This site poses a problem of charge: acidic side chains crowd around small patches of nonpolar surface and exposed backbone. A binder has to cover those patches without burying carboxylates that lack a partner. The target is an Ecp2 effector protein domain-containing protein from Teratosphaeria, possibly just one domain of it, and the binder is an antibody Fv. All structures and binding outcomes here come from computation, not measurement.

Target: MGIKTIITAITSMTLSGIASGSPVLAERANTTGFWNTNPNQGEQSCYASDYFKKVDYAVYVGYPWQDFGNSGCGKLQDCIEDAAEADGDWKLSEWGCSSYNGYVEGKVVYITFRASLRGHADGINACLTTAFPSVNGFNCPQY

Starting design: VH: QVQLQQSDAELVKPGASVKISCKASGYKSRSGEAHWAKQKPEQGLEWIGYIFRKVDLTKYNEKFKGKATLTADKSSSTAYMQLNSLTSEDSAVYFCKRGRASHWGQGTTLTVSS VL: DIQMTQSPASLSVSVGETVTITCRASENTRYSLAWYQQKQGKSPQLLVYAADIKADGVPSRFSGSGSGTQYSLKINSLQSEDFGSYYCQHHNSSLYTFGGGTRLEIK

The two are predicted to dock like this:
């Protein structure tokens, strides 16, 4: 796992929490796949963190953006909203779905969202698997 | 909002099977997981499992694997629970719960009697 | 599987009293806990979700609290319509376990 991946995770956790989980955190060591912001085609990584009684997700998918696009994003959002059961609102908060601007332009889909009710990681992972059938092993953590 | 209508009470003999339905109607009737629970008279609630038909995801309480089979139609408007090899221990009220956590069906009473 | 221990199993109280029901999880549920009220012969009704968010139409005398493994439902100034059974349920996993229930009876 590269330093870039670790730095990205620490920055993300610091921004979202200013809480326990800051940079001095000896790393959330058991966070698997979370650190790979540039997965190979057919691979992925998913990070999730606890944020004010909600769970923040960040997913990097090795999949060509041109084959997914805004239509893919919309269908994925609808599925995850059904799985995550928004907090008295049928929409997720902080939804993002775009091409990731890393070293491999156009080959990574970047998905972010905040889920209100926990216990739905299986549904979220099933939504991702359905959306990216050529990508294996979606394992977004349960919080 | 969402309304859940369960099928009528059943009186069946031991060894039979029964299929209980739960139809959702109203706003957001296509919402995700359909859960099922069992309640014997004067006893607590016991979670059976859920189905998320949109992505073909089904999960069961280990106690009910082999006893219960959860399905749903393509639209997810109707969820089903089949109970197999019925015994007197299966006599209970069965509830479905769908969508956001506040929507329960009215319950279906199952009586297994020889 | 997460085990849910709910206490007390039953409680005999008078109208106007304050009641606290507790639910302890065998592992951290991270606020993913709901409380239901079930009146005899009826379906359960959601009172609280996400540990402390009241469902629509739930009277202000009901409140949820807690974190980690320890959660409570409090009923201030008990009313006659509040008697019945109460259940907690976690939803922080692929499994959704209910607590054993608390029967609240008129003293």
């Amino acid at each position: 796992m590269g330093i870039k991946t670790i730095i990205t995770a620490i920055t993300s956790m610091t921004l979202s929490g200013i809480a326990s989980g800051s940079p001095v955190l000896a790393e959330r060591a058991n966070t698997t796949g979370f650190w790979n912001t540039n997965p190979n085609q057919g691979e992925q990584s998913c990070y999730a963190s606890d944020y004010f009684k909600k769970v923040d997700y960040a997913v990097y998918v090795g999949y060509p953006w041109q084959d997914f696009g805004n239509s893919g994003c919309g269908k994925l959002q609808d599925c995850i909203e059904d799985a995550a059961e928004a907090d008295g609102d049928w929409k997720l908060s902080e939804w993002g779905c775009s091409s990731y601007n890393g070293y491999v332009e156009g080959k990574v889909v970047y998905i972010t969202f905040r889920a209100s009710l926990r216990g739905h990681a299986d549904g979220i992972n099933a939504c991702l698997t359905t959306a990216f059938p050529s990508v294996n092993g979606f394992n977004c953590p349960q919080y | 909002q969402v309304q859940l209508q369960q099928s009528d009470a059943e009186l069946v003999k031991p060894g039979a099977s029964v299929k209980i339905s739960c139809k959702a109607s109203g706003y957001k009737s296509r919402s995700g997981e359909a859960h099922w629970a069992k309640q014997k008279p004067e006893q607590g609630l016991e979670w059976i499992g859920y189905i998320f038909r949109k992505v073909d995801l089904t999960k069961y309480n280990e106690k009910f694997k082999g006893k219960a089979t959860l399905t749903a139609d393509k639209s997810s408007s109707t969820a089903y629970m089949q109970l197999n090899s019925l015994t007197s221990e299966d006599s209970a009220v069965y509830f479905c719960k769908r969508g956001r956590a506040s929507h329960w069906g009215q319950g279906t009473t199952l009586t297994v009697s020889s | 599987d997460i085990q849910m221990t709910q206490s007390p199993a039953s409680l005999s109280v008078s109208v106007g009293e304050t009641v606290t029901i507790t639910c302890r999880a065998s592992e951290n549920t991270r606020y993913s806990l709901a409380w239901y009220q079930q009146k005899q012969g009826k379906s359960p009704q959601l009172l609280v979700y996400a540990a402390d968010i009241k469902a629509d139409g739930v009277p202000s005398r009901f409140s949820g609290s807690g974190s980690g493994t320890q959660y409570s439902l409090k009923i201030n100034s008990l009313q006659s319509e509040d008697f019945g059974s109460y259940y907690c349920q976690h939803h922080n996993s692929s499994l959704y376990t209910f607590g054993g229930g608390t029967r609240l009876e008129i003293k």

Numbering runs sequentially along each chain. Binder residues are marked VH or VL, and unmarked residues belong to the target. The starting design is the first running best.

## Mutant 1: VH Y50F + F52Y + K54L

In CDR-H2, VH Tyr50 grazes Asp122, while VH Phe52 packs against Asp82, Ala83, Gly123 and Cys127 on the target's helices. VH Lys54 lies against Cys79 and forms salt bridges with Asp78 and Asp82.

The mutant is predicted to bind much worse. It has no reliable pose, so new contacts cannot be read, and no single substitution can be blamed.

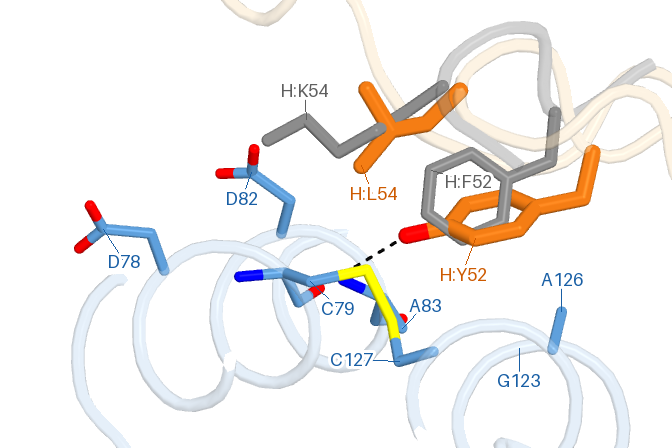
VH F52Y + K54L near Asp78, Asp82 and Cys127, with old side chains gray, new ones orange and target residues blue. Here and below, any dashes link polar atoms that lie close in one sampled model; only those that persist from model to model count as bonds in the text.

## Mutant 2: VL S93R

VL Ser93, in CDR-L3, only brushes Gly119 and Gln142. Arginine leaves predicted binding about the same. It too skims Gln142, apparently finding no partner for its charge. Nearby, VL His91 gains packing against Gly119, and VL Asn92 loses its hydrogen bond to Gln142.

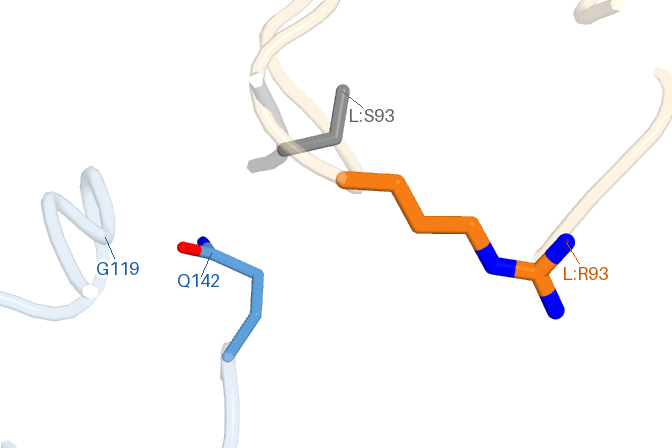
VL S93R beside Gly119 and Gln142.

## Mutant 3: VH Y50H + VL Y31T + VL S93T

VH Tyr50 and VL Ser93 make only glancing contacts, whereas VL Tyr31, in CDR-L1, rests against Lys53.

Together the substitutions are expected to hurt badly. VH His50 has no stable contact, VL Thr31 hydrogen-bonds to Arg118, and VL Thr93 brushes Gln142. Losing either tyrosine could be the cost, though neither is tested alone.

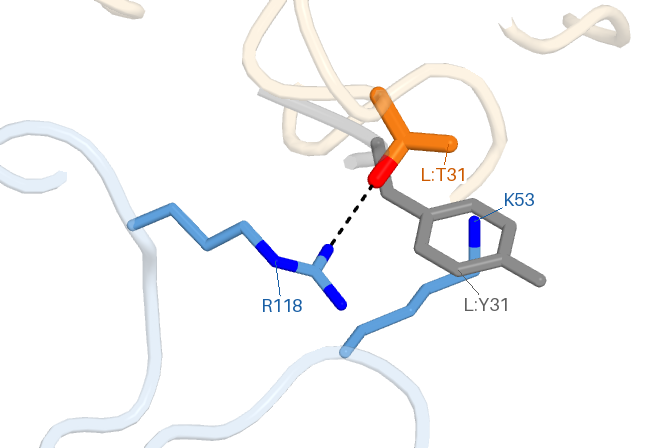
VL Y31T with Lys53 and Arg118.

## Mutant 4: VL S32N

VL Ser32, in CDR-L1, just reaches Arg118. With asparagine, the prediction hardly moves. The new side chain packs against Leu117 and hydrogen-bonds to the backbones of Arg118 and Tyr143, while VL Asn92 loses its bond to Gln142. New hydrogen bonds may merely repay the cost of stripping water from polar groups.

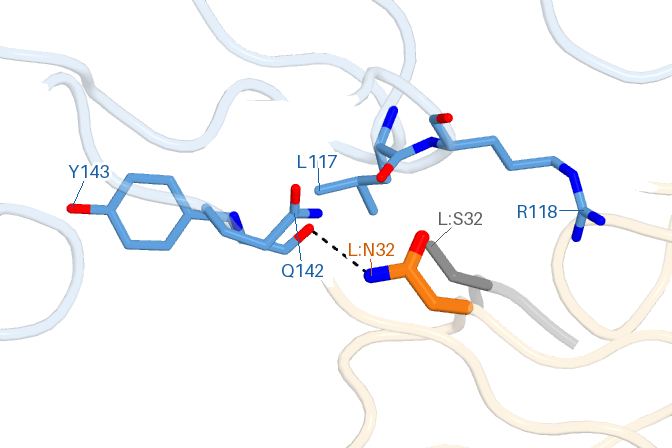
VL S32N among Leu117, Arg118 and Tyr143.

## Mutant 5: VH K59R + VL D52G + VL S93A

VH Lys59, in CDR-H2, packs against Asp122 and pairs with its charge. VL Asp52, in CDR-L2, forms a salt bridge with Lys53, and VL Ser93 brushes Gly119 and Gln142.

This combination is predicted to bind far worse, and no dependable pose emerges. Removing one salt bridge while reshaping another is a plausible but unconfirmed cause.

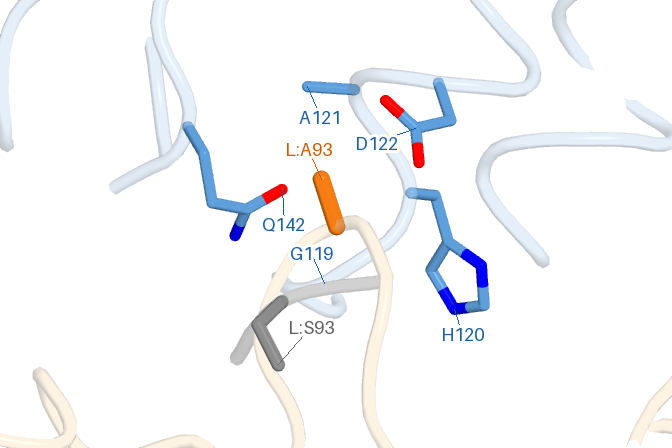
VL S93A overlaid on the earlier design's pose, near Gly119, Asp122 and Gln142.

## Mutant 6: VH K28Y + VH F52Y + VL Y31D

VH Lys28, in CDR-H1, leans on Trp90. VH Phe52 covers its helical patch, and VL Tyr31 rests against Lys53.

The set is expected to hurt. The pose shifts, VH Tyr28 makes no lasting contact, and VL Asp31 forms a salt bridge with Lys53. VH Tyr52 hydrogen-bonds to the backbones of Cys79 and Ala83 but keeps its packing only on Ala83. Its hydroxyl may suit this largely nonpolar patch poorly, although the other substitutions could contribute.

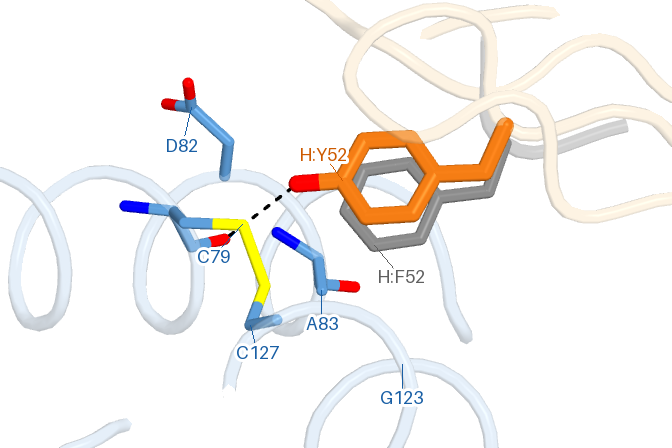
VH F52Y facing Cys79, Ala83 and Cys127.

## Mutant 7: VH R30W + VL R30Y + VL S32V

VH Arg30, in CDR-H1, has no consistent target contact. VL Arg30, in CDR-L1, forms a salt bridge with Asp50 and packs against Tyr143, and VL Ser32 grazes Arg118.

The mutant is predicted to bind better and becomes the running best. VL Tyr30 and VL Val32 both pack against Arg118, while VH Trp30 merely brushes Asp82. VL Ser93 gains hydrogen bonds to the backbones of Gly119 and Asp122. Covering Arg118 and removing a like charge nearby may outweigh the lost salt bridge, but the credit belongs to the group.

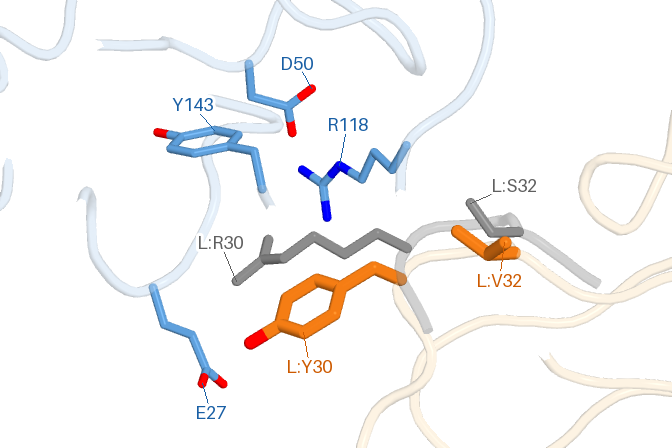
VL R30Y + S32V with Asp50, Arg118 and Tyr143.

## Mutant 8: VH V55Y

VH Val55, in CDR-H2, sits against Ala126 and Cys127. Tyrosine here is expected to hurt severely. The mutant has no trustworthy pose, which suggests that a large ring cannot fit where valine meets the helix.

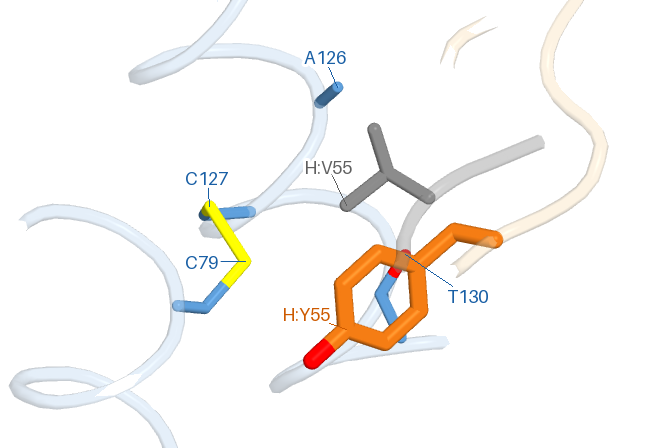
VH V55Y near Ala126, Cys127 and Thr130.

## Mutant 9: VH K54T + VH L57F + VL N92Y

VH Lys54 touches Cys79 and pairs with Asp82. VH Leu57, also in CDR-H2, packs against Asp122 and Ala126, and VL Asn92, in CDR-L3, against Gln142.

Predicted binding is worse. In a shifted pose, VH Thr54 hydrogen-bonds to Asp82 and VL Tyr92 stays against Gln142, but VH Phe57 retains only Ala126. VH Val55 leaves Cys127, and VL Ser93 loses its bonds to Gly119. The added bulk may be unseating neighboring residues.

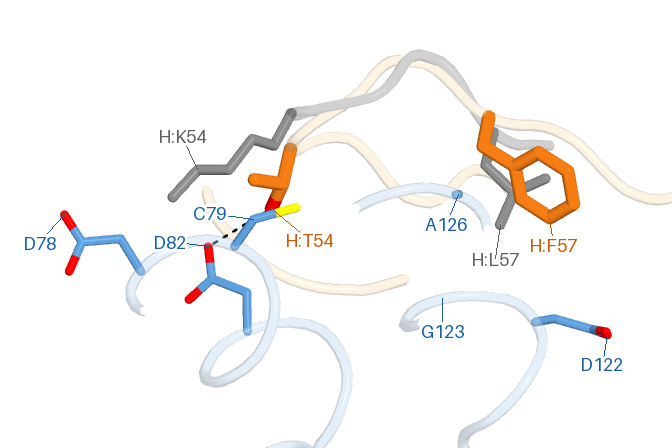
VH K54T + L57F with Asp82, Asp122 and Ala126.

## Mutant 10: VH E33Y

VH Glu33, in CDR-H1, hydrogen-bonded to His120 at the start but has no stable contact in the running best.

Tyrosine is expected to help, and this mutant is carried forward. It packs against Ala83, Glu85 and His120 and hydrogen-bonds to the Ala83 backbone. The pose adjusts, and VH Arg100 gains a salt bridge with Asp87. The likely benefit is twofold: a negative charge leaves an acidic neighborhood, and a ring covers more surface.

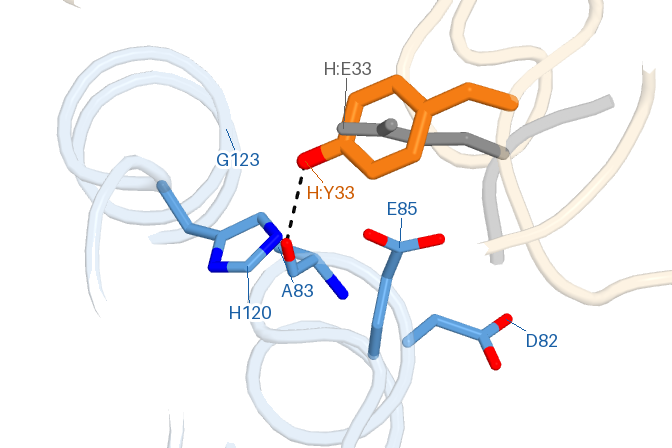
VH E33Y beside Ala83, Glu85 and His120.

## Mutant 11: VH K59Y

VH Lys59 still lies against Asp122 and forms a salt bridge with it. With tyrosine, the design is predicted to bind much worse. The ring only skims Asp122, the pose moves, and VH Arg100 loses its packing against Trp90 and Leu117. The lysine probably anchors the complex, and since the earlier mutant carrying arginine also fared poorly, its shape may matter along with its charge.

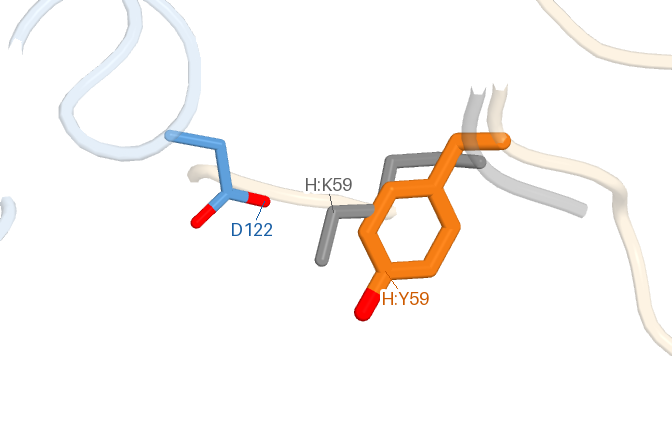
VH K59Y next to Asp122.

## Mutant 12: VH G99P

VH Gly99, in CDR-H3, makes slight contact with Glu85. The proline mutant is predicted to bind better and takes over as the running best.

VH Pro99 packs against Glu85. As the pose shifts, VH Lys97 replaces VH Arg100 as the partner of Asp87, and VH Ser31 hydrogen-bonds to Asp82. Proline restricts the backbone, so it may hold the loop in a shape that suits this acidic stretch.

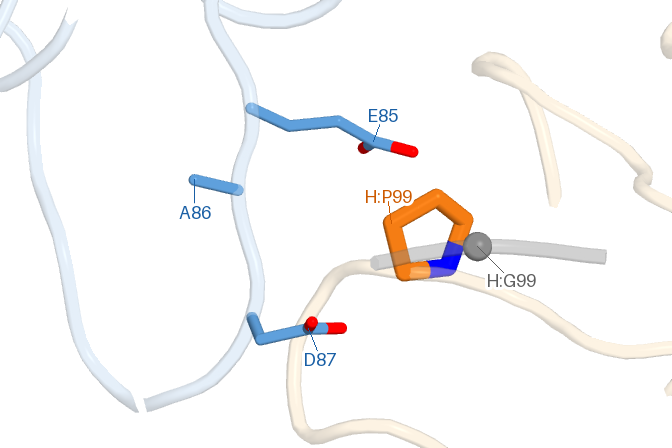
VH G99P alongside Glu85, Ala86 and Asp87.

## Mutant 13: VL Y31V + Y49V + S93R

VL Tyr31 packs against the target's Phe52 and Lys53, and the framework residue VL Tyr49 against Asp87 and Gly88. VL Ser93 now nestles along Gly119 to Asp122, hydrogen-bonding to Asp122 and Gln142.

These substitutions are expected to hurt. VL Val31 keeps only Lys53, VL Val49 just brushes Trp90 and Leu117, and VL Arg93 touches only Gln142. The valines probably cover too little surface. Arginine was tolerated earlier, but the serine it replaces now has more contacts to lose.

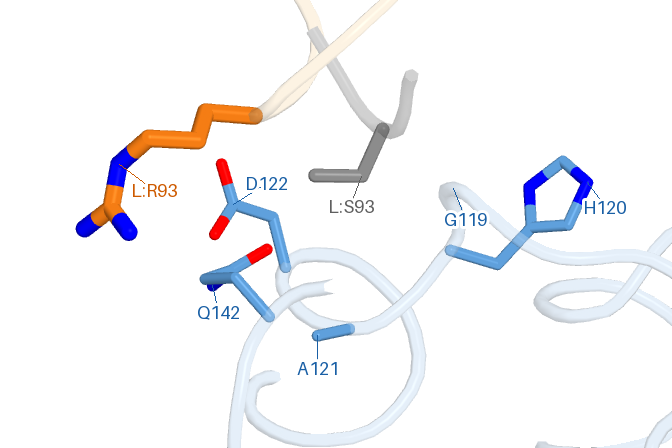
VL S93R near Gly119, Asp122 and Gln142.

## Mutant 14: VH K54S

VH Lys54 packs against Asp78 and Cys79 and forms salt bridges with Asp78 and Asp82. Serine makes little difference to predicted binding, so the running best stands. VH Ser54 hydrogen-bonds to Asp82, which appears sufficient. Losing this charge is therefore unlikely, by itself, to explain mutants 1 and 9.

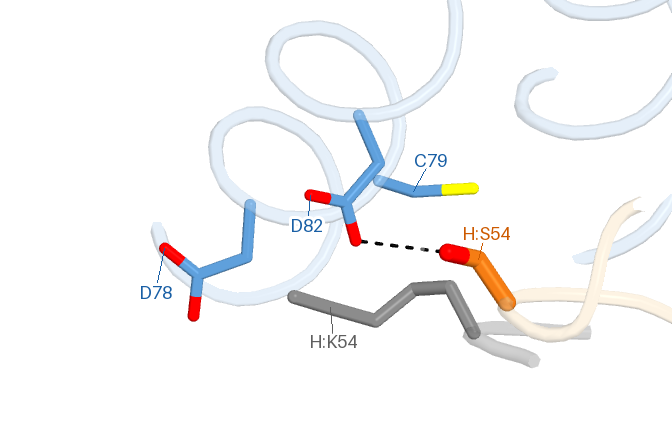
VH K54S with Asp78, Cys79 and Asp82.

## What this target wants

The best design is mutant 12, which carries VH R30W + E33Y + G99P and VL R30Y + S32V. It has a confidently modelled interface and is predicted to bind much better than the start.

Final design: VH: QVQLQQSDAELVKPGASVKISCKASGYKSWSGYAHWAKQKPEQGLEWIGYIFRKVDLTKYNEKFKGKATLTADKSSSTAYMQLNSLTSEDSAVYFCKRPRASHWGQGTTLTVSS VL: DIQMTQSPASLSVSVGETVTITCRASENTYYVLAWYQQKQGKSPQLLVYAADIKADGVPSRFSGSGSGTQYSLKINSLQSEDFGSYYCQHHNSSLYTFGGGTRLEIK

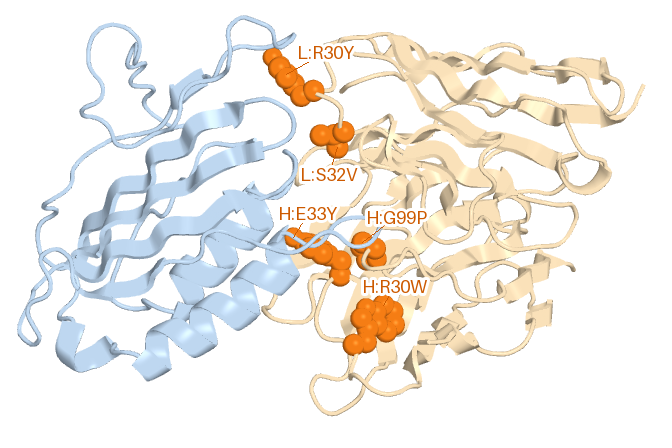
The final complex, with the target pale blue, the binder pale orange and side chains that differ from the start as orange spheres.

Along the acidic stretch from Glu81 to Asp87, the predictions favor tyrosine at VH 33 and proline at VH 99, with VH Lys97 and VH Arg100 supplying positive charge. On the neighboring helix, they favor lysine at VH 59 for Asp122 and a compact nonpolar residue at VH 55. VH Phe52 and VH Leu57 appear worth keeping, though both were changed only in combinations. VH 54 accepts lysine or serine.

For VL, the predictions favor Tyr30 and Val32 over the target's Arg118, a pair introduced together with VH Trp30. Grouped substitutions also support keeping VL Tyr31, VL Tyr49, the salt bridge from VL Asp52 and the small, polar VL Ser93.

They argue against an acid at VH 33, a bulky ring at VH 55 and loss of the lysine at VH 59. Extra hydrogen bonds alone do not ensure better predicted binding, and each salt bridge has to be judged separately.